Changing an antibody Fv against an archaeal sigma factor region 4 protein

Target sequence: MKNNKKKEEYISIPSHVLKDRTLSVLEALVEYLKEKQNLTYHEISILINRDERNIWTVYSRAKKKRENARKRNKK

Starting Fv: VH: EVQLLESGGGLVRPGGSLRLSCAASEFDISQNYVVWVRQAPGKGLEWVSAIRNFFGLIYYADSVKSRFTISRDNSKNTLYLQMNSLRAEDTAVYYCARPDPDDYERKELWGRGTLVTVSS VL: QSVLTQPPSVSAAPGQKVAVSCSGSSSLKDMLELSWYQQLPGTAPKLLIYDPPFRPSGIPDRFSGSKSGTSATLGITGLQTGDEADYYCGTWDNSSNAYVFGGGTRLTVL

Predicted starting complex, target first:
């Protein structure tokens, strides 16, 4: 009677997110959720069961890797 | 060109209703996190409401809960803000925005705003 | 009172530097989603800094952001008369499931 808890939320990840070899899989996932879906670090932490500070750290690593890749790509 | 354009503002008496529209051009509003932000004349910014596609999540500021309803019509690529039981303190320029903190493929986008005046 | 507190005004001369503060209530914890917006007169706001220290593409590096606990600072160096604007901090507040802005800081360049 008391189990009105809804099923876990689902979010679809486009397959092209996984093609990016600049980032780890976790970095690519967090970047997508943060930037494309505008989820908060708290919402991401619930979705993938990781601490929000850790999510921020993962995102920070992704940003650094993107910046380094831009510097190497001198077109 | 990629843009947001608000409309539907105007003069309305206290207790009245108004529906704002925010038309999106050259991107699919249903695939985006979209927000309403307002600014009373001479005052600061106030976040009003937001809608997400994936979770069906809808958020409201406490100041507008139960009086305002955010929605979207995907066939018209348009976001709406239904405002009921309007008060003088709801007088503001209303902006719709697509917040995007990085320039990945999408940039932050703001409309030009639409003025709502609530007065006797 | 407000969840985010900013000084109402700051001023400095061209070429100088200035800091704008933003203090959050204790309920905000780390303010991981803190952002800074510039609003030039008669225009929509523009994002300068997000989730400090990150800067969107196209924002010059003389704008910087830092954060510690519930305190955040926007730094602007090499002040120009075109920097005269209102500056807002904002963050997601998990306790209310809502976004909040600070009251804004008017920067005057004299």
């Amino acid at each position: 009677m008391k189990n009105n808890k809804k099923k876990e939320e689902y979010i679809s990840i486009p397959s092209h997110v996984l093609k990016d070899r600049t980032l780890s899989v976790l970095e690519a996932l967090v970047e997508y959720l943060k930037e494309k879906q505008n989820l908060t670090y708290h919402e991401i932490s619930i979705l993938i069961n990781r601490d929000e500070r850790n999510i921020w750290t993962v995102y920070s690593r992704a940003k650094k890797k993107r910046e380094n890749a831009r510097k190497r790509n001198k077109k | 060109e990629v843009q947001l354009l608000e409309s539907g503002g105007g003069l309305v008496r206290p207790g009245g209703s108004l529906r704002l529209s925010c038309a999106a051009s050259e991107f699919d509003i249903s695939q985006n996190y979209v927000v309403w932000v307002r600014q009373a004349p001479g005052k600061g910014l106030e976040w009003v409401s937001a809608i997400r596609n994936f979770f069906g999540l809808i958020y409201y500021a406490d100041s507008v809960k139960s009086r305002f309803t955010i929605s979207r019509d995907n066939s018209k690529n348009t976001l709406y803000l239904q405002m009921n039981s309007l008060r003088a303190e709801d007088t503001a320029v209303y902006y719709c925005a697509r917040p995007d903190p990085d320039d990945y493929e999408r940039k932050e986008l703001w409309g030009r705003g639409t003025l709502v005046t609530v007065s006797s | 009172q407000s969840v985010l507190t900013q000084p109402p005004s700051v001023s400095a001369a061209p070429g100088q530097k200035v800091a704008v503060s933003c203090s959050g209530s204790s309920s905000l914890k780390d303010m991981l989603e803190l952002s800074w917006y510039q609003q030039l007169p008669g225009t929509a706001p523009k994002l300068l800094i997000y989730d400090p220290p990150f800067r969107p593409s196209g924002i010059p590096d003389r704008f910087s952001g830092s954060k510690s606990g519930t305190s955040a600072t926007l730094g602007i160096t090499g002040l120009q008369t075109g920097d005269e604007a209102d500056y807002y901090c904002g963050t997601w507040d998990n306790s209310s499931n809502a976004y909040v802005f600070g009251g804004g800081t008017r920067l005057t360049v004299l």

The target was an archaeal RNA polymerase sigma factor 70 region 4 type 2 domain-containing protein, possibly just one domain of it. The site covered helical residues K34 to Q37, the N38 to T40 loop, and helical residues from Y41 through R70, plus I11 in another loop. Antibody residues are marked VH or VL, and unmarked ones are the target's. Numbering is sequential along each chain, not a standard antibody scheme.

All structures and binding effects here were computed and would need confirming by experiment. Each mutant was built on the baseline, the best design up to that point.

The first mutant was VH R52Y, in CDR-H2. The arginine formed a salt bridge with E43, hydrogen-bonded to the Q37 and N38 backbone and lay against L39. Predicted binding went down sharply. No reliable pose emerged, probably because a rigid, neutral ring could not replace a flexible cation beside E43.

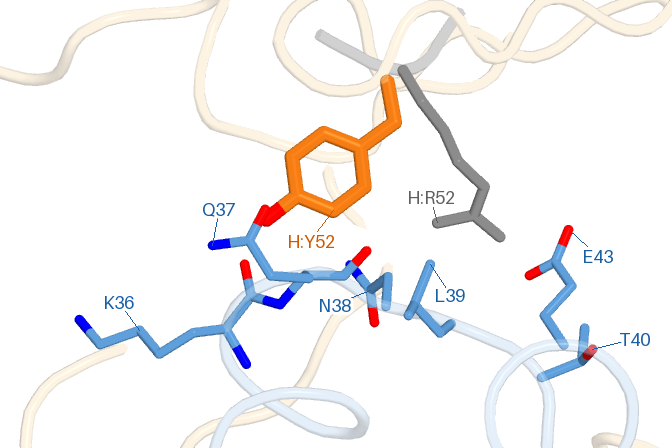
VH R52Y laid onto the baseline pose near Q37, N38 and E43, with the old side chain gray, the new one orange and target residues blue. Only one of the repeated predictions is pictured each time, with dashes for its possible hydrogen bonds; a bond that most other predictions lack is treated as absent in the text.

VL Y50P replaced a framework tyrosine that rested against Y59 and hydrogen-bonded to Y59 and K63. The prediction was much weaker binding than the baseline. The complex could not be placed with confidence. Proline lacks the ring's reach and hydroxyl, and may also have strained the backbone.

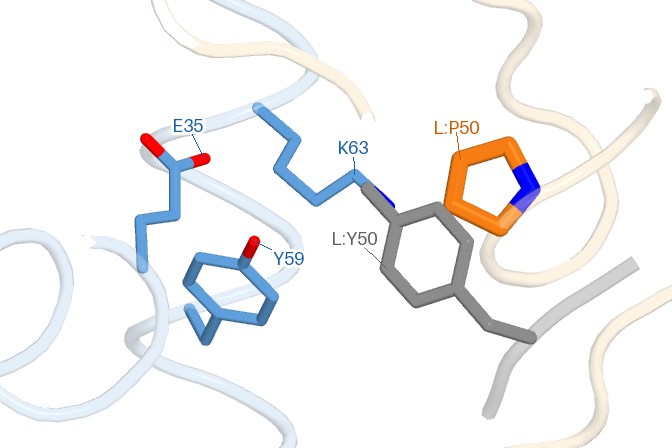
VL Y50P with E35, Y59 and K63.

Next came VH Y104F with VH R106N, in CDR-H3. The tyrosine had no consistent contact, while the arginine lay against K36 and hydrogen-bonded to the E35 and K36 backbone. The modelled complex appeared about as stable as the baseline. The phenylalanine found no lasting partner and the asparagine only grazed K36, suggesting those hydrogen bonds were dispensable.

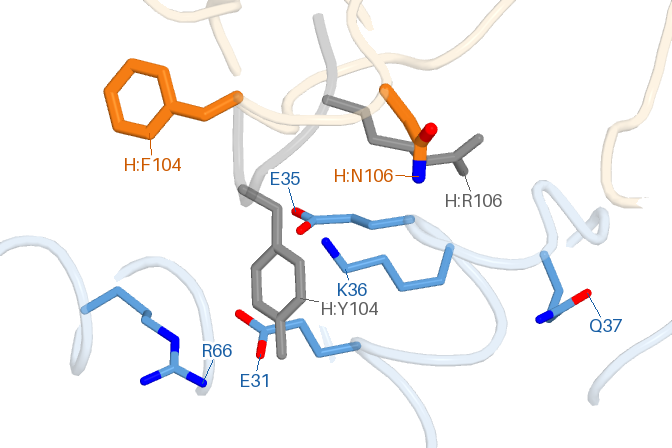
VH Y104F and VH R106N with E35, K36 and R66.

VH P101Y was paired with VL E33I. The proline only brushed N38. The glutamate bridged to K34, sat against T40 and Y41, and hydrogen-bonded to the Y41 backbone. All told, this mutant was predicted to bind far more weakly. It had no dependable pose. A branched hydrophobe may have suited that polar spot poorly, or losing proline may have reshaped CDR-H3.

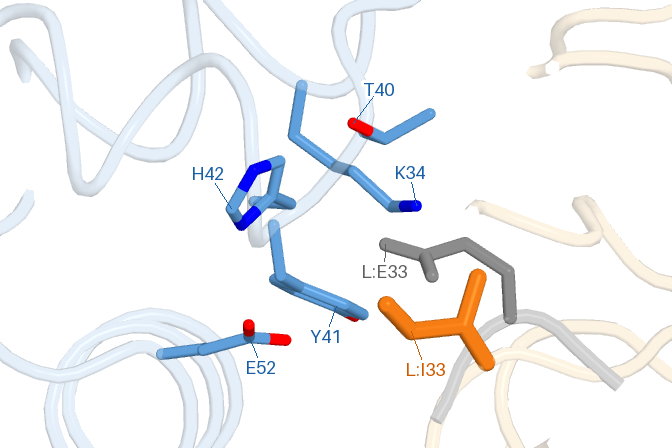
VL E33I laid onto the baseline pose near K34, T40 and Y41.

VH Y33L and VL E33D changed a CDR-H1 tyrosine lying against N38 and that same CDR-L1 glutamate. Predicted affinity was higher, and this became the baseline. Both new residues kept the old contacts. Elsewhere, VL F54 reached W56, and VH F54 traded Q37 for L39, which VH R52 released. Smaller side chains may have let the surfaces settle together, though neither change was tested alone.

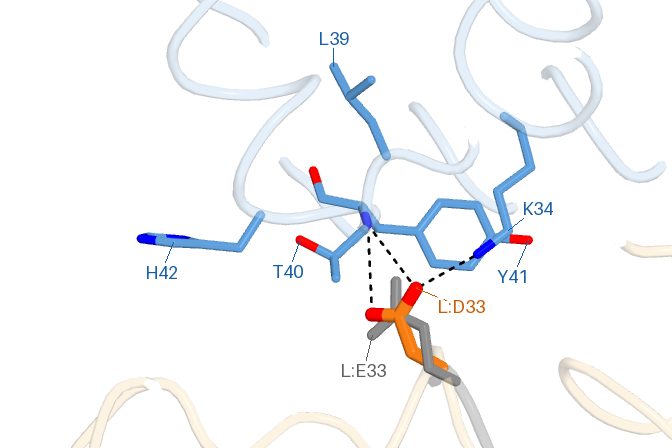
VL E33D with K34, T40 and Y41.

VH P99T came with VL Y50Q. The proline's backbone hydrogen-bonded to N38, and the tyrosine held Y59 and K63. The result was a predicted loss of affinity. Threonine still bonded to N38, but glutamine only skimmed K34 and N38. The pose shifted, separating VH D103 from K36 and VL F54 from W56. The missing aromatic ring was a plausible cause, though not an isolated one.

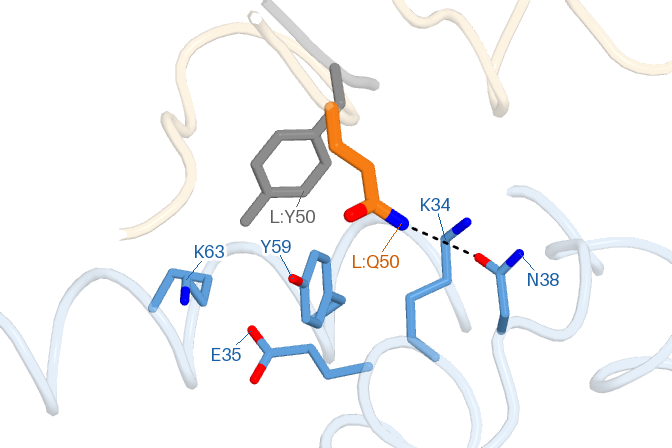
VL Y50Q with K34, N38, Y59 and K63.

VH D103Q removed a salt bridge to K36, while VL Y50E again replaced the tyrosine at Y59 and K63. Computed binding dropped a long way. The glutamine leaned against E35, and the glutamate found no steady partner. VL D51 switched from K34 to K63, and VL F54 lost W56 and Y59, so the damage may have spread across the VL contact patch.

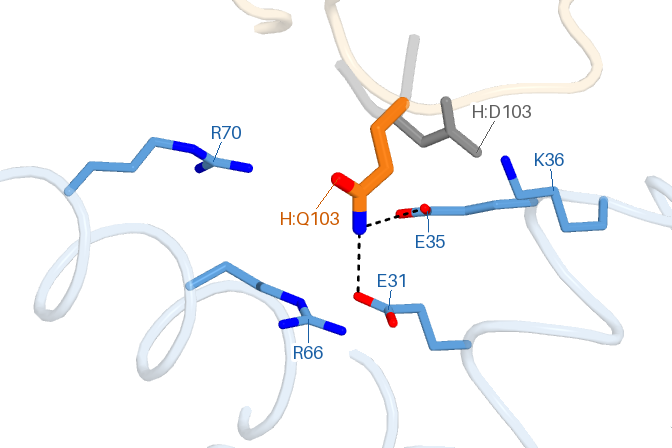
VH D103Q with E35, K36 and R66.

VL F54D changed the CDR-L2 phenylalanine that lay across W56, Y59, S60 and K63. Binding was predicted to be greatly weakened. No trustworthy pose was found. Even with K63 nearby, a small carboxylate was probably no substitute for a ring covering this largely aromatic surface.

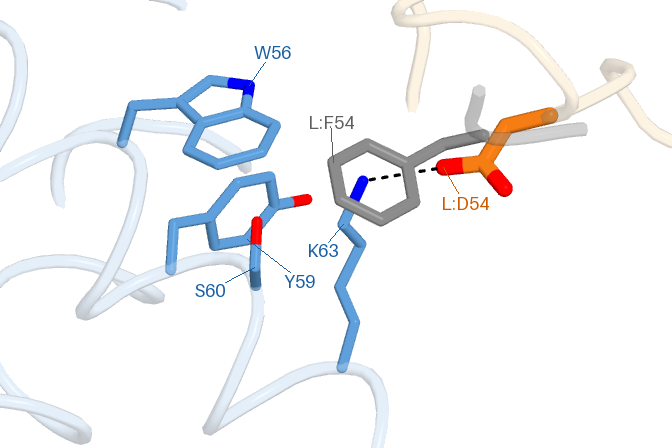
VL F54D with W56, Y59, S60 and K63.

VH R106M and VL F54G replaced an arginine now only grazing E35 and K36, and the same phenylalanine. With both, the modelled complex looked far less stable than the baseline. Its pose was again unresolved. Losing the ring was the likelier cause, given the previous mutant, although methionine was not tested separately.

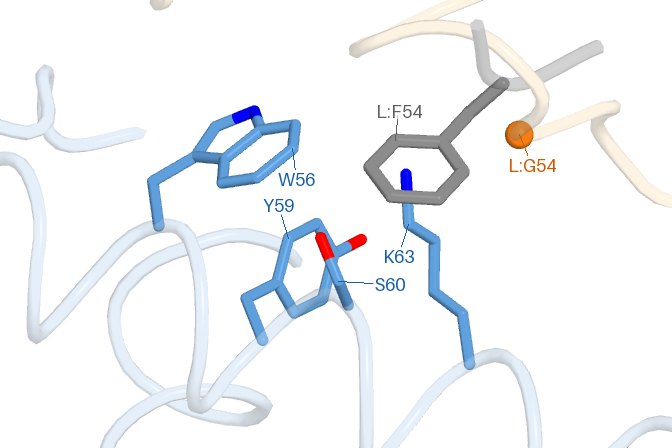
VL F54G with W56, Y59, S60 and K63.

VH D103W, on its own, replaced the aspartate that sat against K36 and paired with its charge. Overall, the mutant was expected to bind more weakly. Tryptophan touched E31, K36 and R66, but the salt bridge went, as did hydrogen bonds from VH P99 to N38 and VL Y50 to Y59. Extra bulk apparently could not repay the lost polar contacts.

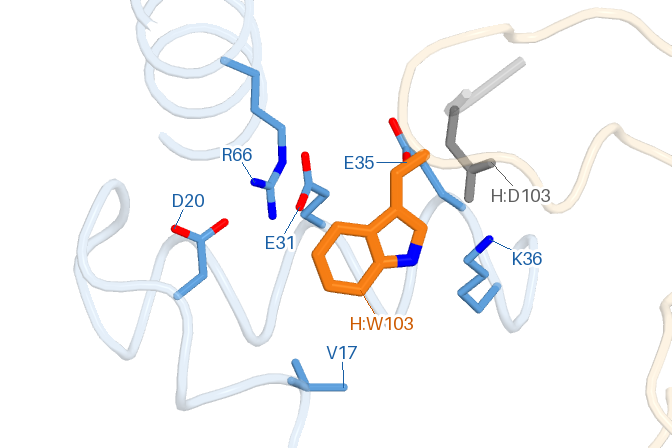
VH D103W with E31, K36 and R66.

VH R52M was combined with VL D51Y. The arginine held E43 and the Q37 and N38 backbone. The aspartate bridged to K34 and met Y41 through packing and a hydrogen bond. Predicted affinity was far lower than the baseline's. No convincing pose formed. Each change removed a charge partner, so either could have been responsible.

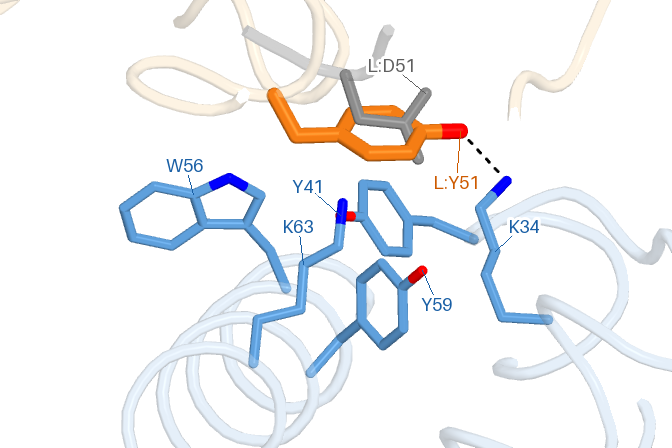
VL D51Y with K34, Y41 and W56.

VH Y104D and VH R106Y changed a tyrosine that now rested on R70 and hydrogen-bonded to it, and the arginine skimming E35 and K36. Predicted affinity came out about even. Neither replacement held a steady contact, which suggested that both positions were peripheral.

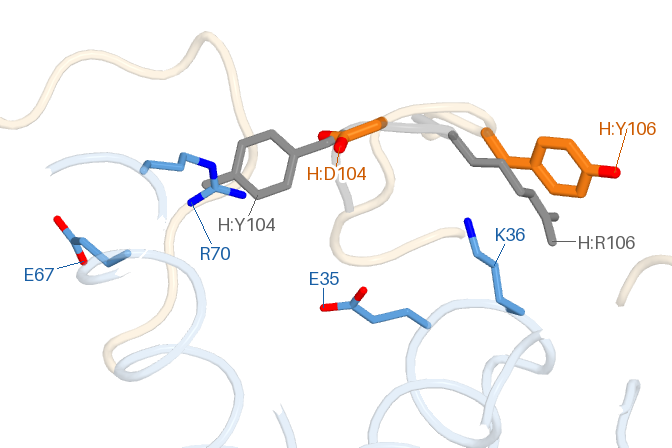
VH Y104D and VH R106Y with E35, K36 and R70.

VL P53I replaced a CDR-L2 proline that only brushed W56. Predicted binding went up, making this the baseline. Isoleucine settled against W56, and the VL D51 backbone gained a hydrogen bond to that tryptophan. VH D102 took over from VH D103 in bridging to K36, while VH R52 lost its Q37 bond. Better hydrophobic cover of the indole was the likely benefit, perhaps helped by a freer backbone.

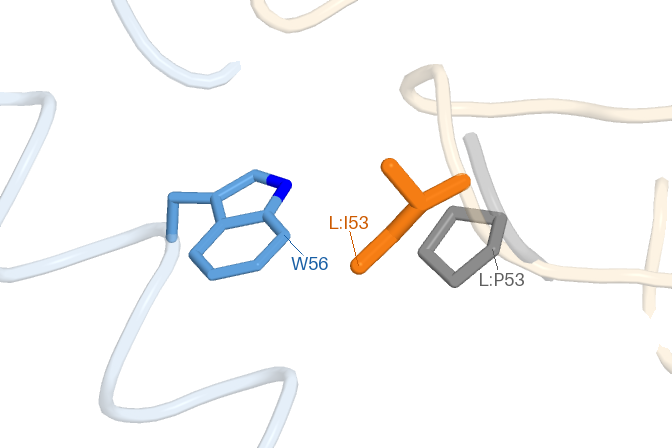
VL P53I with W56.

VL D51W changed the aspartate that engaged K34, Y41 and, through its backbone, W56. The prediction was weakened binding relative to the baseline. Tryptophan contacted K34, Y41 and Y59 and made backbone hydrogen bonds to Y41 and W56, but the salt bridge vanished and VL F54 lost W56. A compact acid seemed to suit this spot better than a large ring.

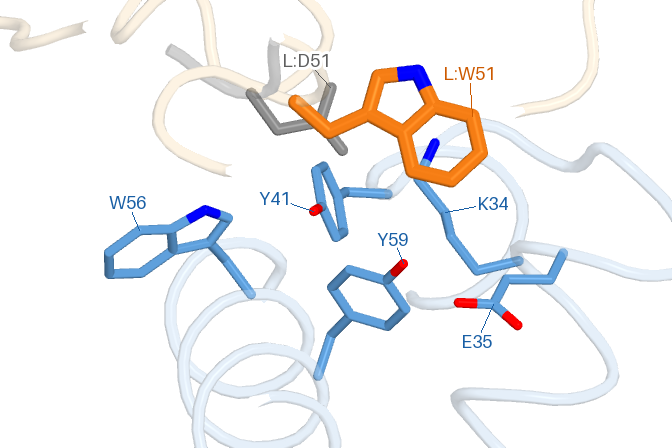
VL D51W with K34, Y41, W56 and Y59.

VH N32H replaced a CDR-H1 asparagine in slight contact with N38. The computed complex seemed about as stable as the baseline. Histidine made no lasting contact, so the position probably contributed little.

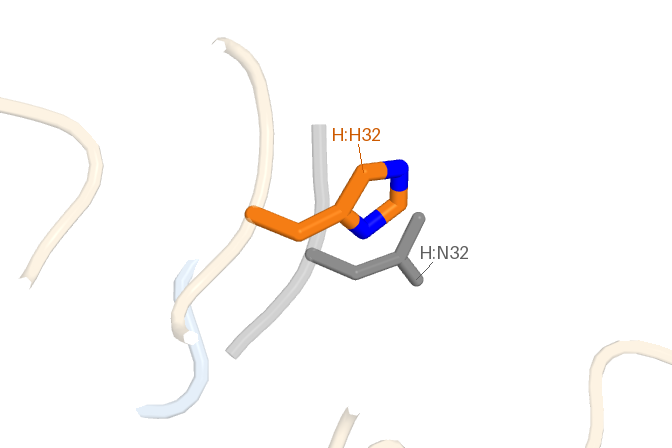
VH N32H, with no target residue close enough to draw.

VH R52K came with VL D33G. The arginine bridged to E43, and the aspartate engaged K34, T40 and Y41. On balance, predicted binding was about the same. Lysine kept the E43 bridge and bonded to the N38 backbone, and VH Y59 gained a hydrogen bond to E43. Glycine hardly reached Y41. Positive charge seemed sufficient at VH 52, and the VL 33 acid looked dispensable in this pairing, so charge loss alone may not explain the earlier isoleucine mutant.

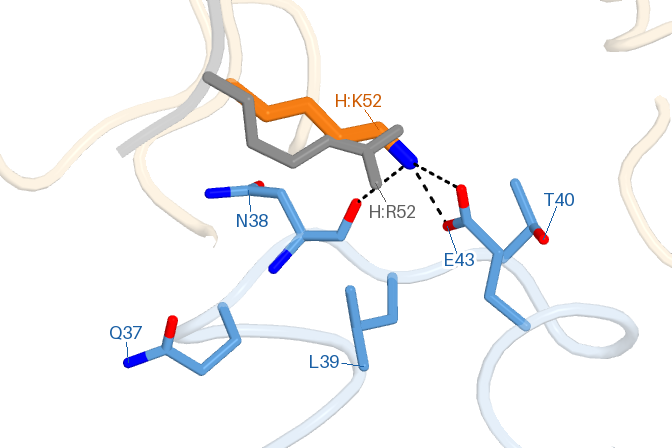
VH R52K with N38, L39 and E43.

VL Y50D replaced the tyrosine, which by then kept just its hydrogen bond to K63. Predicted affinity was much lower. Aspartate made no stable contact, VL D33 lost T40 and its Y41 backbone bond, and VL D51 lost W56. The ring may have supported neighboring loops as well as reaching the target.

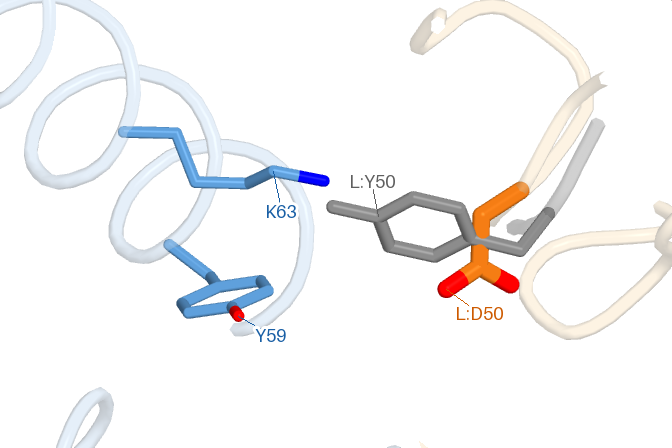
VL Y50D with Y59 and K63.

The best design overall carried VH Y33L, VL E33D and VL P53I. It was predicted to bind far better than the starting Fv, with moderate confidence in the modelled interface.

Final Fv: VH: EVQLLESGGGLVRPGGSLRLSCAASEFDISQNLVVWVRQAPGKGLEWVSAIRNFFGLIYYADSVKSRFTISRDNSKNTLYLQMNSLRAEDTAVYYCARPDPDDYERKELWGRGTLVTVSS VL: QSVLTQPPSVSAAPGQKVAVSCSGSSSLKDMLDLSWYQQLPGTAPKLLIYDPIFRPSGIPDRFSGSKSGTSATLGITGLQTGDEADYYCGTWDNSSNAYVFGGGTRLTVL

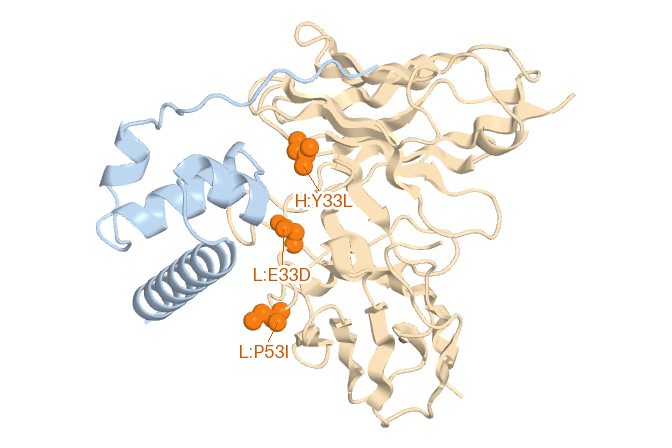
The final complex, with the target pale blue, the Fv pale orange and side chains that differ from the start as orange spheres.

For this target, the predictions favored hydrophobic cover over W56 and Y59, with isoleucine at VL 53 and phenylalanine at VL 54, plus tyrosine at VL 50 reaching K63. They also favored matched charges: arginine, or possibly lysine, at VH 52 facing E43, and aspartate at VL 51 facing K34, with CDR-H3 acids near K36. Leucine at VH 33 and aspartate at VL 33 helped as a pair, while VH 32, 104 and 106 looked tolerant.

The predictions argued against giving up the rings at VL 50 and VL 54, even for acids near K63, and against neutral residues at VH 52. Bulky aromatics in place of the aspartates at VL 51 or VH 103 were also disfavored, even where they touched more of the target.